Target, MOB kinase activator 2a from Neopterygii: MGGCHSYPSASKVDSKTPKDINNEKLGINNNNQEVQPYLQQQNVCHSIPNMDVLALAKLPPGVDKSEWLASNTVAFFKHINLFSSALSEFCTPSTCPTACGPKNTVYFWNDDQGRKLKCSAPLYFDYAMSYIQELLTDEEVFPTKAGTKFPNGFVFMVQKVFQLLFRTLAHIYWSHYTETLALGLHPHLNTLFLHLTHFCQQHALLDPEDTEPLQDLIAALEQHGGAPRANADLNNSN

Starting design, an 82-residue minibinder: DDDDDDDDDDIIREALEIMFERFFEPLLPSIKRYVDDDDEDVEELRELFRKLIEDLDDDELFEELLKALKKVFKKIRKKIKR

Here is the predicted structure of the unmutated complex.
């Protein structure tokens, strides 16, 4: 009788902001140019060179799928944790009193008692990273001992982790992209995000509802692959 | 105790090393825009990256890397903010 109480994952996006994004898109009144900065061509075309994220996401022939999932889940957690740490000084309760993503998305945290908490972004993502850390270090969920099988709910737990990791990057794109650009980190962010989405797509880890807030960005990144053209790169050469 | 298990671990480890090395190597140019290459905190960060690639499972080393990274970007934030 699963007395583990509710998971602290309230990670479903189920509320709308007071703003109506559709009205803004339809009512570009004054100037228009309301394309989000992360979708602008000069930004979306940048990625880390020589990094084939599609190949990196693919299960290598002969490798156990659960081991591949487990190792990559740890790696994505560490990468996103490291990347977000570079931006953590810009994410405060005053700048981000709620954990928001694009398209009127607000993230609520489910605590141990099943209550949905509306947190500041730094608190929400601190809860998320702590929750992920606890899962990754639990030998019952992510066994490291030879001969130990992964539990029946393993893929479900991996899905929960990637849902939270996706939300972390979504918040950075939505709320901290100006700082990302100022630091010159947008090629890293684009590559990390595209790698995460390729990995999730190849292994069925996210539902369309999870990715919807950034589906336009996913499409844009896939069309450009990070670089517009070799010829354009040579012209800017530098 | 089959060598196949060692081969799977090697394949996975190599893929993750590529992921970490190719991701983090370009991070240094972003840092160098704001902090000198011989800065003590940047040197510490560089050494921790190098050590982490050799032992990706070292959680204590990873926590040290997080602290070092935050320290470096805190410096950068102050320079941008001024």
């Amino acid at each position: 009788m699963g007395g583990c109480h509710s998971y602290p994952s309230a990670s479903k996006v189920d509320s709308k902001t007071p703003k109506d994004i559709n009205n803004e898109k339809l009512g570009i009144n004054n100037n228009n140019q309301e394309v989000q900065p992360y979708l602008q061509q000069q930004n979306v075309c940048h990625s880390i060179p020589n990094m084939d994220v599609l190949a990196l996401a693919k299960l290598p022939p002969g490798v156990d799928k659960s081991e591949w999932l487990a190792s990559n889940t740890v790696a994505f957690f560490k990468h996103i944790n490291l990347f977000s740490s570079a931006l953590s000084e810009f994410c405060t309760p005053s700048t981000c009193p709620t954990a928001c993503g694009p398209k009127n998305t607000v993230y609520f945290w489910n605590d141990d008692q099943g209550r949905k908490l509306k947190c500041s972004a730094p608190l929400y993502f601190d809860y998320a990273m702590s929750y992920i850390q606890e899962l990754l270090t639990d030998e019952e969920v992510f066994p490291t001992k030879a001969g130990t099988k992964f539990p029946n709910g393993f893929v479900f737990m991996v899905q929960k982790v990637f849902q939270l990791l996706f939300r972390t990057l979504a918040h950075i794109y939505w709320s901290h992209y100006t700082e990302t650009l100022a630091l010159g980190l947008h090629p890293h962010l684009n590559t990390l995000f595209l790698h995460l989405t390729h990995f999730c797509q190849q292994h069925a880890l996210l539902d369309p509802e999870d990715t919807e807030p950034l589906q336009d960005l996913i499409a844009a990144l896939e069309q450009h692959g990070g670089a517009p053209r070799a010829n354009a790169d040579l012209n800017n050469s530098n | 105790d089959d060598d196949d298990d060692d081969d799977d671990d090697d394949i996975i480890r190599e893929a993750l090393e590529i992921m970490f090395e190719r991701f983090f190597e370009p991070l240094l140019p972003s840092i160098k825009r704001y902090v000198d290459d011989d800065d003590e905190d940047v040197e510490e960060l560089r050494e921790l990256f190098r050590k982490l690639i050799e032992d990706l499972d070292d959680d204590e080393l990873f926590e040290e890397l997080l602290k070092a990274l935050k320290k470096v970007f805190k410096k950068i934030r102050k320079k941008i903010k001024r």

The site is mostly helical. It includes the target's stretch from E67 to F90, a second from L181 to H195, and nearby residues from I48 to D64. The binder meets it with its first and third helices. Structures and binding changes alike come from computation, with nothing measured at the bench. Each mutant is compared with the incumbent, the best design so far.

## F73L

Q: The binder's F73 rests against the target's A86 and L183. Would swapping the incumbent for the F73L mutant improve predicted binding?

A: No, a setback. The mutant has no reliably modelled pose. Leucine is still hydrophobic, but may be too small to replace the ring.

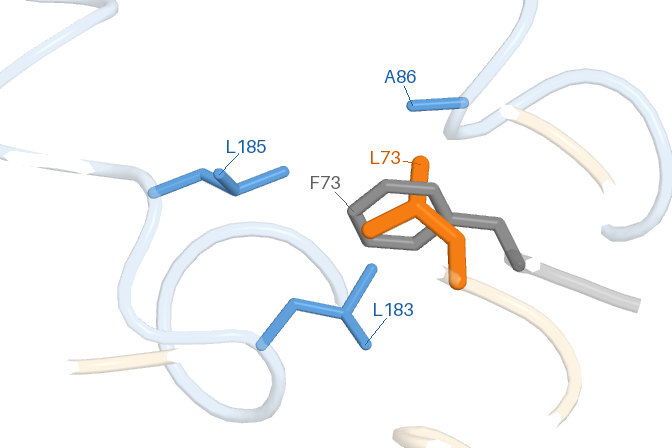
F73L near A86, L183 and L185, with the old side chain gray, the new one orange and target residues blue. Only one of the repeated predictions is pictured each time, with dashes for its possible hydrogen bonds; a bond that most other predictions lack is treated as absent in the text.

## L56M and K70N

Q: The binder's loop residue L56 makes a backbone hydrogen bond to the target's K78, and its K70 touches target S85. After L56M and K70N, is it predicted to bind more or less avidly?

A: Less avidly, it seems. Its placement is uncertain, and either mutation could be responsible.

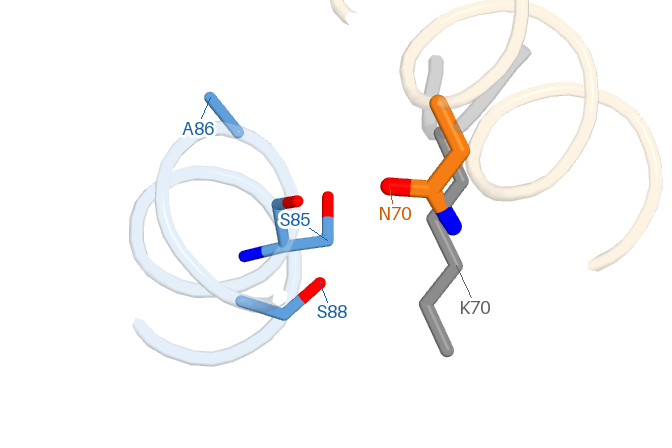
K70N beside target S85, A86 and S88.

## F62T

Q: The binder's F62 lies across target K78, N81 and L82. Which better describes the F62T mutant in prediction: a stronger binder than the incumbent, or a weaker one?

A: A much weaker one, with no dependable pose. Short, polar threonine probably cannot cover the surface that the ring does.

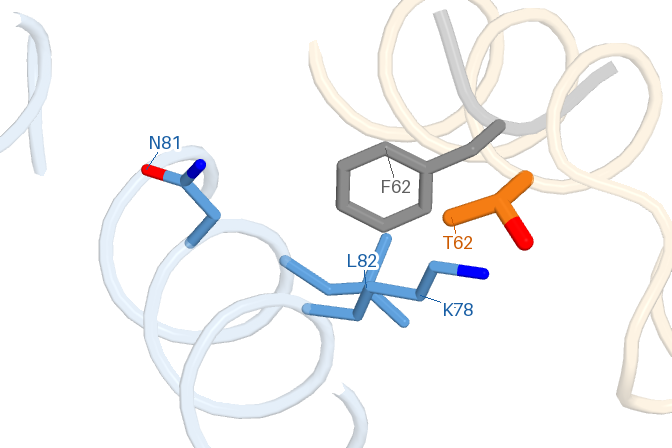
F62T beside target K78, N81 and L82.

## F24K and F62Q

Q: The binder's F24 contacts target H79 and L82, and its F62 shares L82 while reaching K78 and N81. Do F24K and F62Q together do anything to predicted binding?

A: Yes, they weaken it greatly, leaving the pose unresolved. Two polar replacements plausibly strip L82 of its hydrophobic cover, though their effects cannot be separated.

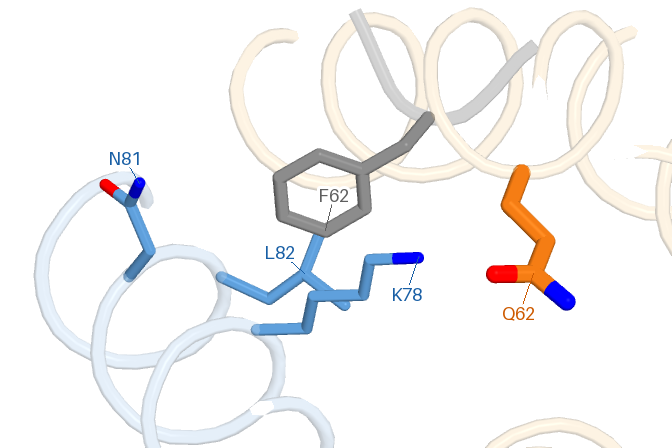
F62Q, laid onto the earlier design's pose, near target K78, N81 and L82.

## F23N and F73R

Q: The binder's F23 nestles among target I48, H79, F83, H188 and L192, while its F73 meets A86 and L183. Is predicted binding better after F23N and F73R, or not?

A: Not. It's far worse, and no trustworthy pose emerges. Both rings give way to polar groups facing largely nonpolar surroundings, so either could be costly.

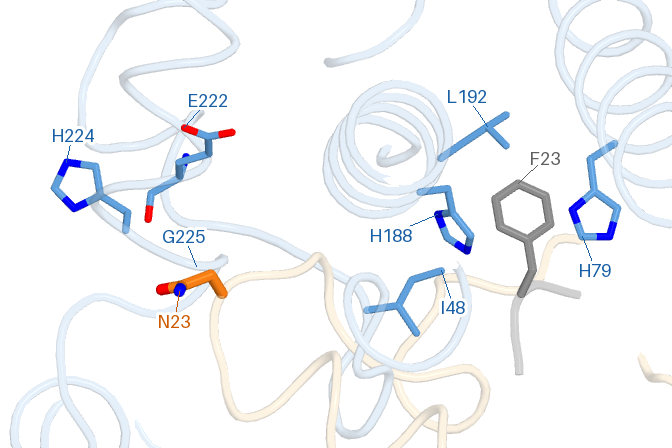
F23N, laid onto the earlier design's pose, near target I48, H79, H188 and L192.

## L65I

Q: The binder's L65 touches only target L82. What is the computed verdict on L65I: tighter, looser, or same binding?

A: About the same, so the incumbent stays. Isoleucine keeps the L82 contact, and binder F23 picks up target M51 and T191. An equally large aliphatic side chain apparently serves just as well.

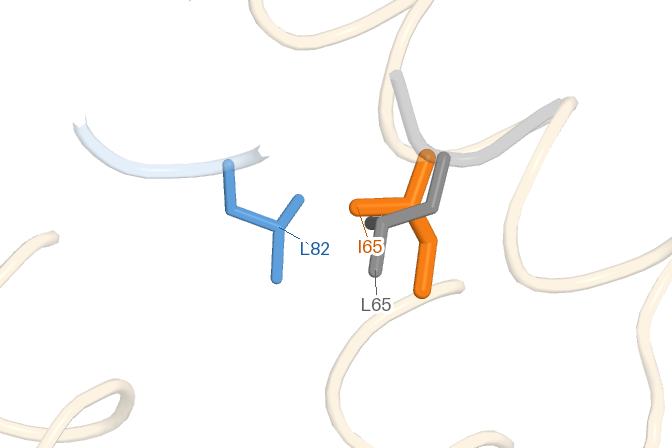
L65I beside target L82.

## F62H

Q: Consider again the binder's F62, on target K78, N81 and L82. Would trading the incumbent for F62H improve predicted binding?

A: No, a setback, though milder than with threonine. Histidine keeps K78 but loses N81 and L82. A smaller, more polar ring seems only a partial substitute.

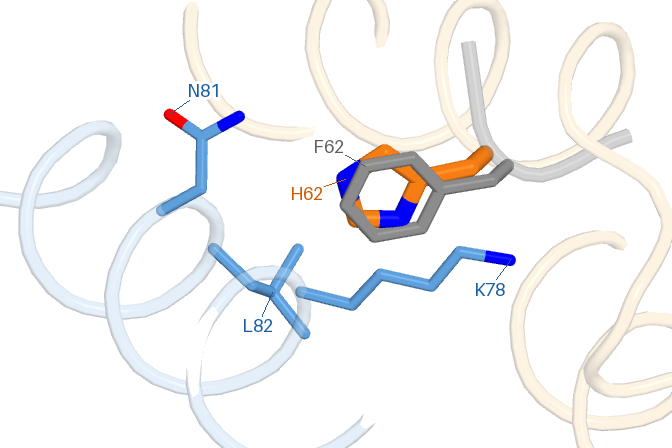
F62H near target K78, N81 and L82.

## K70H

Q: The binder's K70 leans on target S85. After K70H, is binding expected to be more or less avid?

A: Less avid, it seems. Histidine leaves S85 to contact and hydrogen-bond with target E89. That bond may not repay the loss of lysine's packing and its positive charge near an acidic residue.

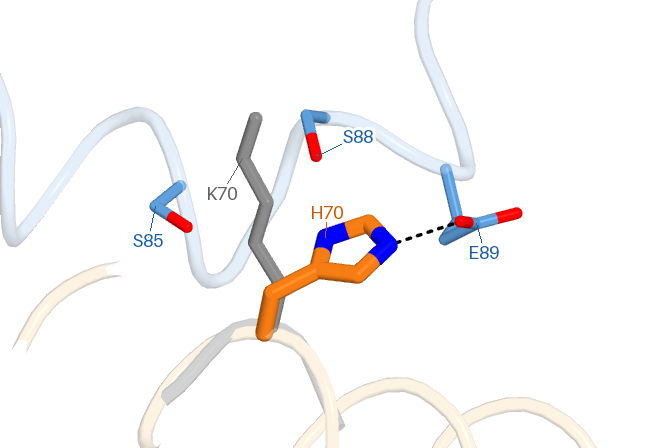
K70H near target S85, S88 and E89.

## K74V

Q: The binder's K74 lies against target E89. Is the K74V mutant modelled as a stronger binder than the incumbent, or a weaker one?

A: A weaker one. Valine still touches E89, while contacts shift elsewhere and binder K70 loses target S85. Lysine's charge probably suits the glutamate better, even without a modelled salt bridge.

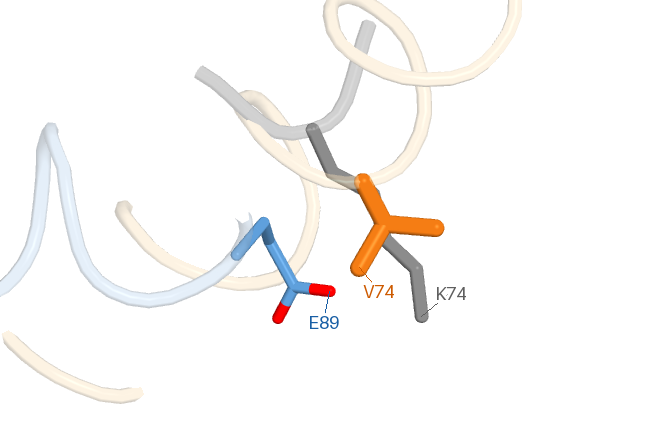
K74V beside target E89.

## F62E

Q: The binder's F62 contacts target K78 as well as N81 and L82. Does F62E do anything to predicted binding?

A: Yes, it weakens it sharply, and the pose becomes uncertain. Glutamate might in principle pair with K78, but hydrophobic cover appears to matter more here.

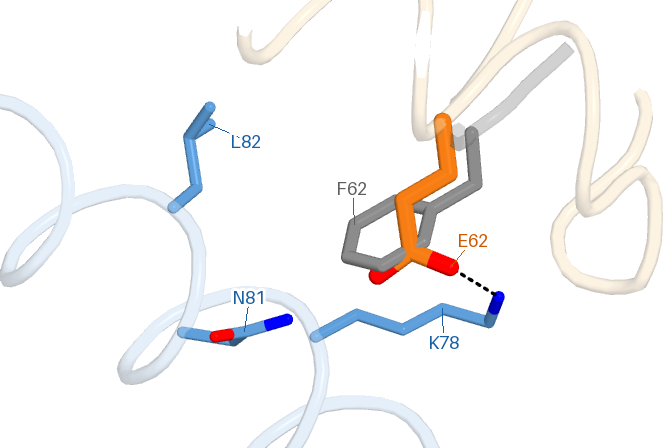
F62E near target K78, N81 and L82.

## A15M and F23Y

Q: The binder's A15 touches target W68, and its F23 sits among I48, H79, F83, H188 and L192. Is predicted binding better after A15M and F23Y, or not?

A: Better, yes, by a wide margin, and this mutant becomes the incumbent. M15 reaches the target's L56. Y23 keeps the ring's contacts except F83, adds M51 and T191, and hydrogen-bonds to H195 and, through the backbone, to H188. Tyrosine plausibly satisfies a polar partner while preserving packing, but neither mutation is tested alone.

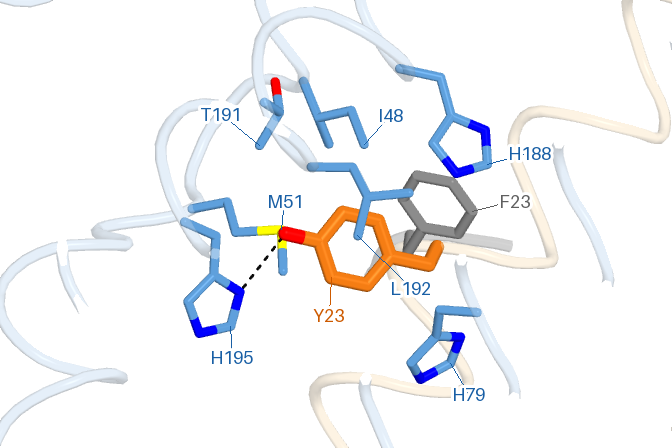
F23Y among target I48, M51, H79, H188, T191, L192 and H195.

## F62A and L66A

Q: The binder's F62 and L66 both cover target N81 and L82, with F62 also on K78. What is the computed verdict on F62A with L66A: tighter, looser, or same?

A: Much looser. A62 holds no lasting contact, and A66 only grazes L82 and S85. Shortening both side chains likely leaves this patch underpacked.

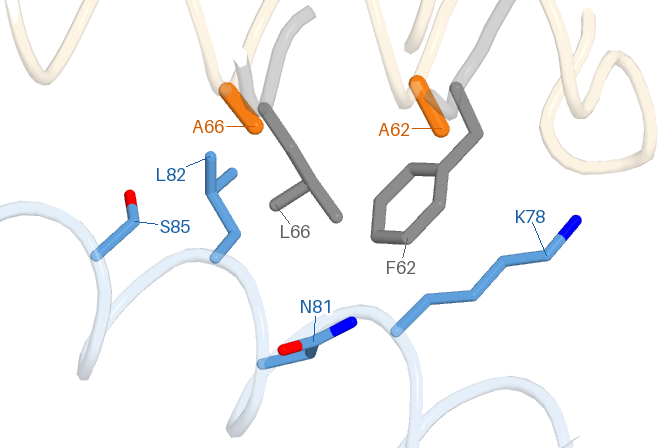
F62A and L66A near target K78, N81, L82 and S85.

## M19Q

Q: In the incumbent, binder M19 touches only target H195. Would switching to the M19Q mutant improve predicted binding?

A: Yes, an improvement, and it takes over as incumbent, keeping M15 and Y23. Q19 contacts the target's L56 and hydrogen-bonds to H79. Glutamine has roughly methionine's reach, and its amide seems a better match for the histidine.

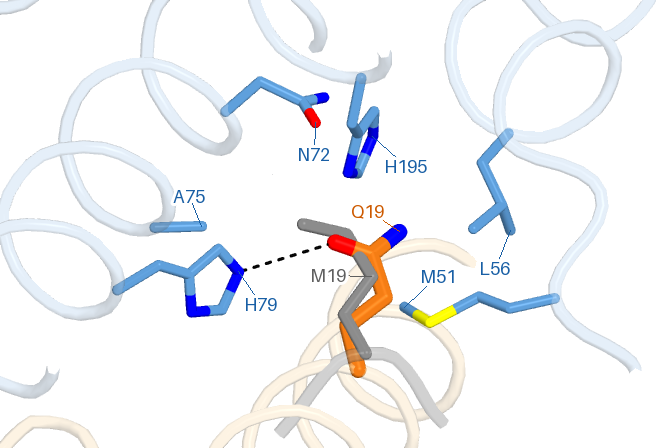
M19Q near target L56, H79 and H195.

## R22F and F62Y

Q: The binder's R22 hydrogen-bonds to the backbone of target P49 and N50 and rests on M51. Its F62 now touches K78 and N81. After R22F and F62Y, is predicted binding more or less avid?

A: Less avid, it seems. F22 lies against N50 and M51 but cannot make arginine's hydrogen bonds. Y62 keeps K78 and bonds to its backbone, yet loses N81. The missing loop bonds may be the cost, but the two mutations are not separated.

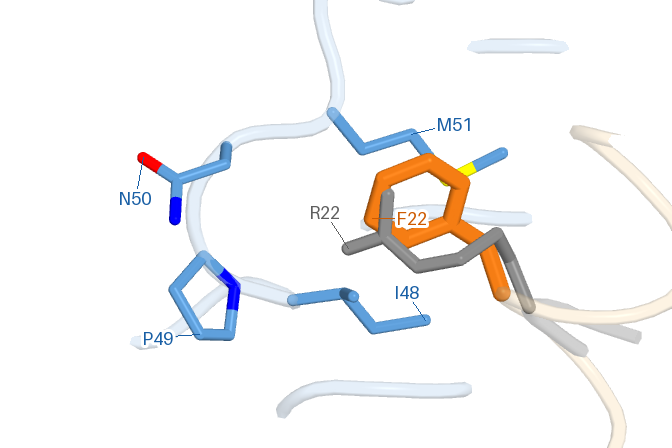
R22F beside target I48, P49, N50 and M51.

## L69W

Q: The binder's L69 sits on target L82 and S85. Which better describes the L69W mutant in prediction: stronger than the incumbent, or weaker?

A: Weaker. Tryptophan keeps both contacts, adds A86 and hydrogen-bonds to the L82 backbone, so its own contacts do not explain the result. Its bulk may disturb the fit, since binder L27 loses target L82.

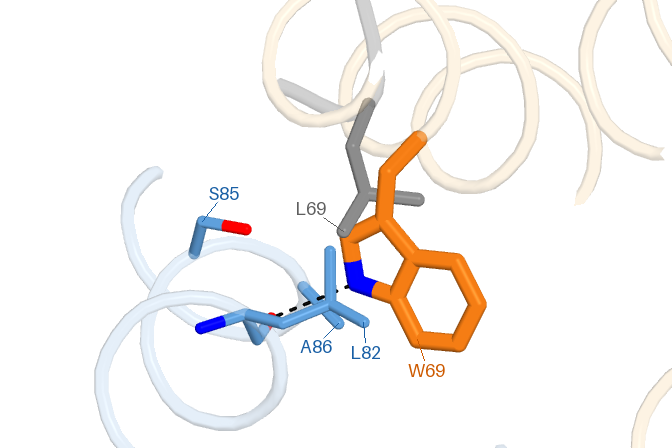
L69W against target L82, S85 and A86.

## F24L and L69A

Q: The binder's F24 and L69 both press on target L82, and L69 also meets S85. Do F24L and L69A together do anything to predicted binding?

A: Yes, they weaken it. Both smaller side chains merely brush their former partners, and binder Y23 loses its backbone bond to target H188. Thinner packing around L82 is a likely cause, though neither mutation is isolated.

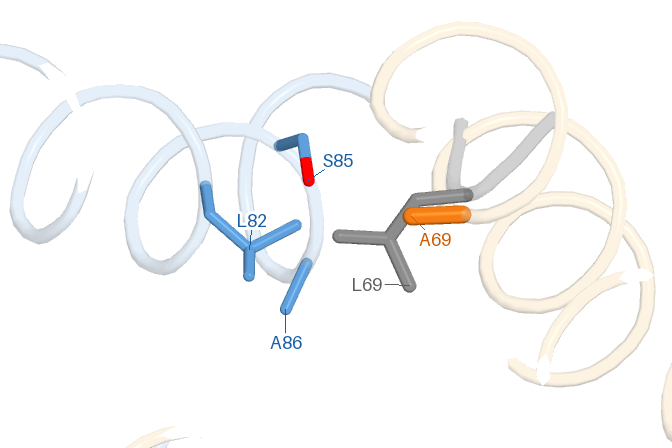
L69A near target L82, S85 and A86.

## What the target wants

The best design overall carries A15M, M19Q and F23Y: DDDDDDDDDDIIREMLEIQFERYFEPLLPSIKRYVDDDDEDVEELRELFRKLIEDLDDDELFEELLKALKKVFKKIRKKIKR

It is predicted to bind far better than the start, with a confidently modelled interface.

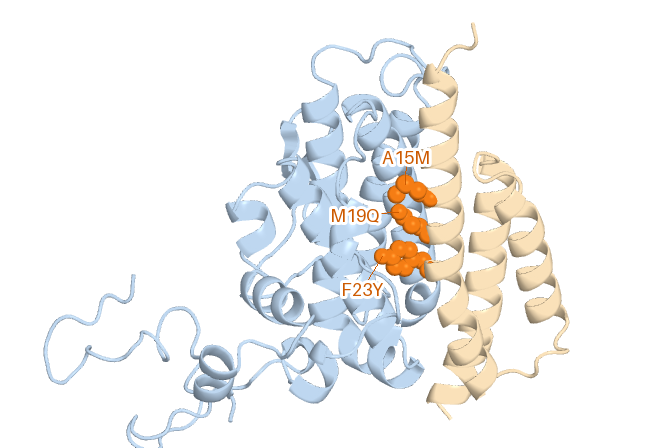
The final complex, with the target pale blue, the binder pale orange and side chains that differ from the start as orange spheres.

On the binder's first helix, the predictions favor tyrosine at 23, packed between target I48 and L192 and bonded to H195, together with methionine at 15, which ends up against target W68. They favor glutamine at 19 to pair with target H79, and give reason to keep R22 for the backbone of the target's P49 and N50.

Around target L82, they favor retaining the binder's hydrophobic F24, F62, L66 and L69, with leucine or isoleucine at 65. Further along, they prefer phenylalanine to leucine at 73, against target A86 and L183, and lysines at 70 and 74 near target S85 and E89.

The changes they disfavor are small or polar replacements for F62, thinner packing around the target's L82, and tryptophan at 69. An added hydrogen bond alone does not ensure better predicted binding: the mutants carrying H70, Y62 and W69 each gain one and still fall behind.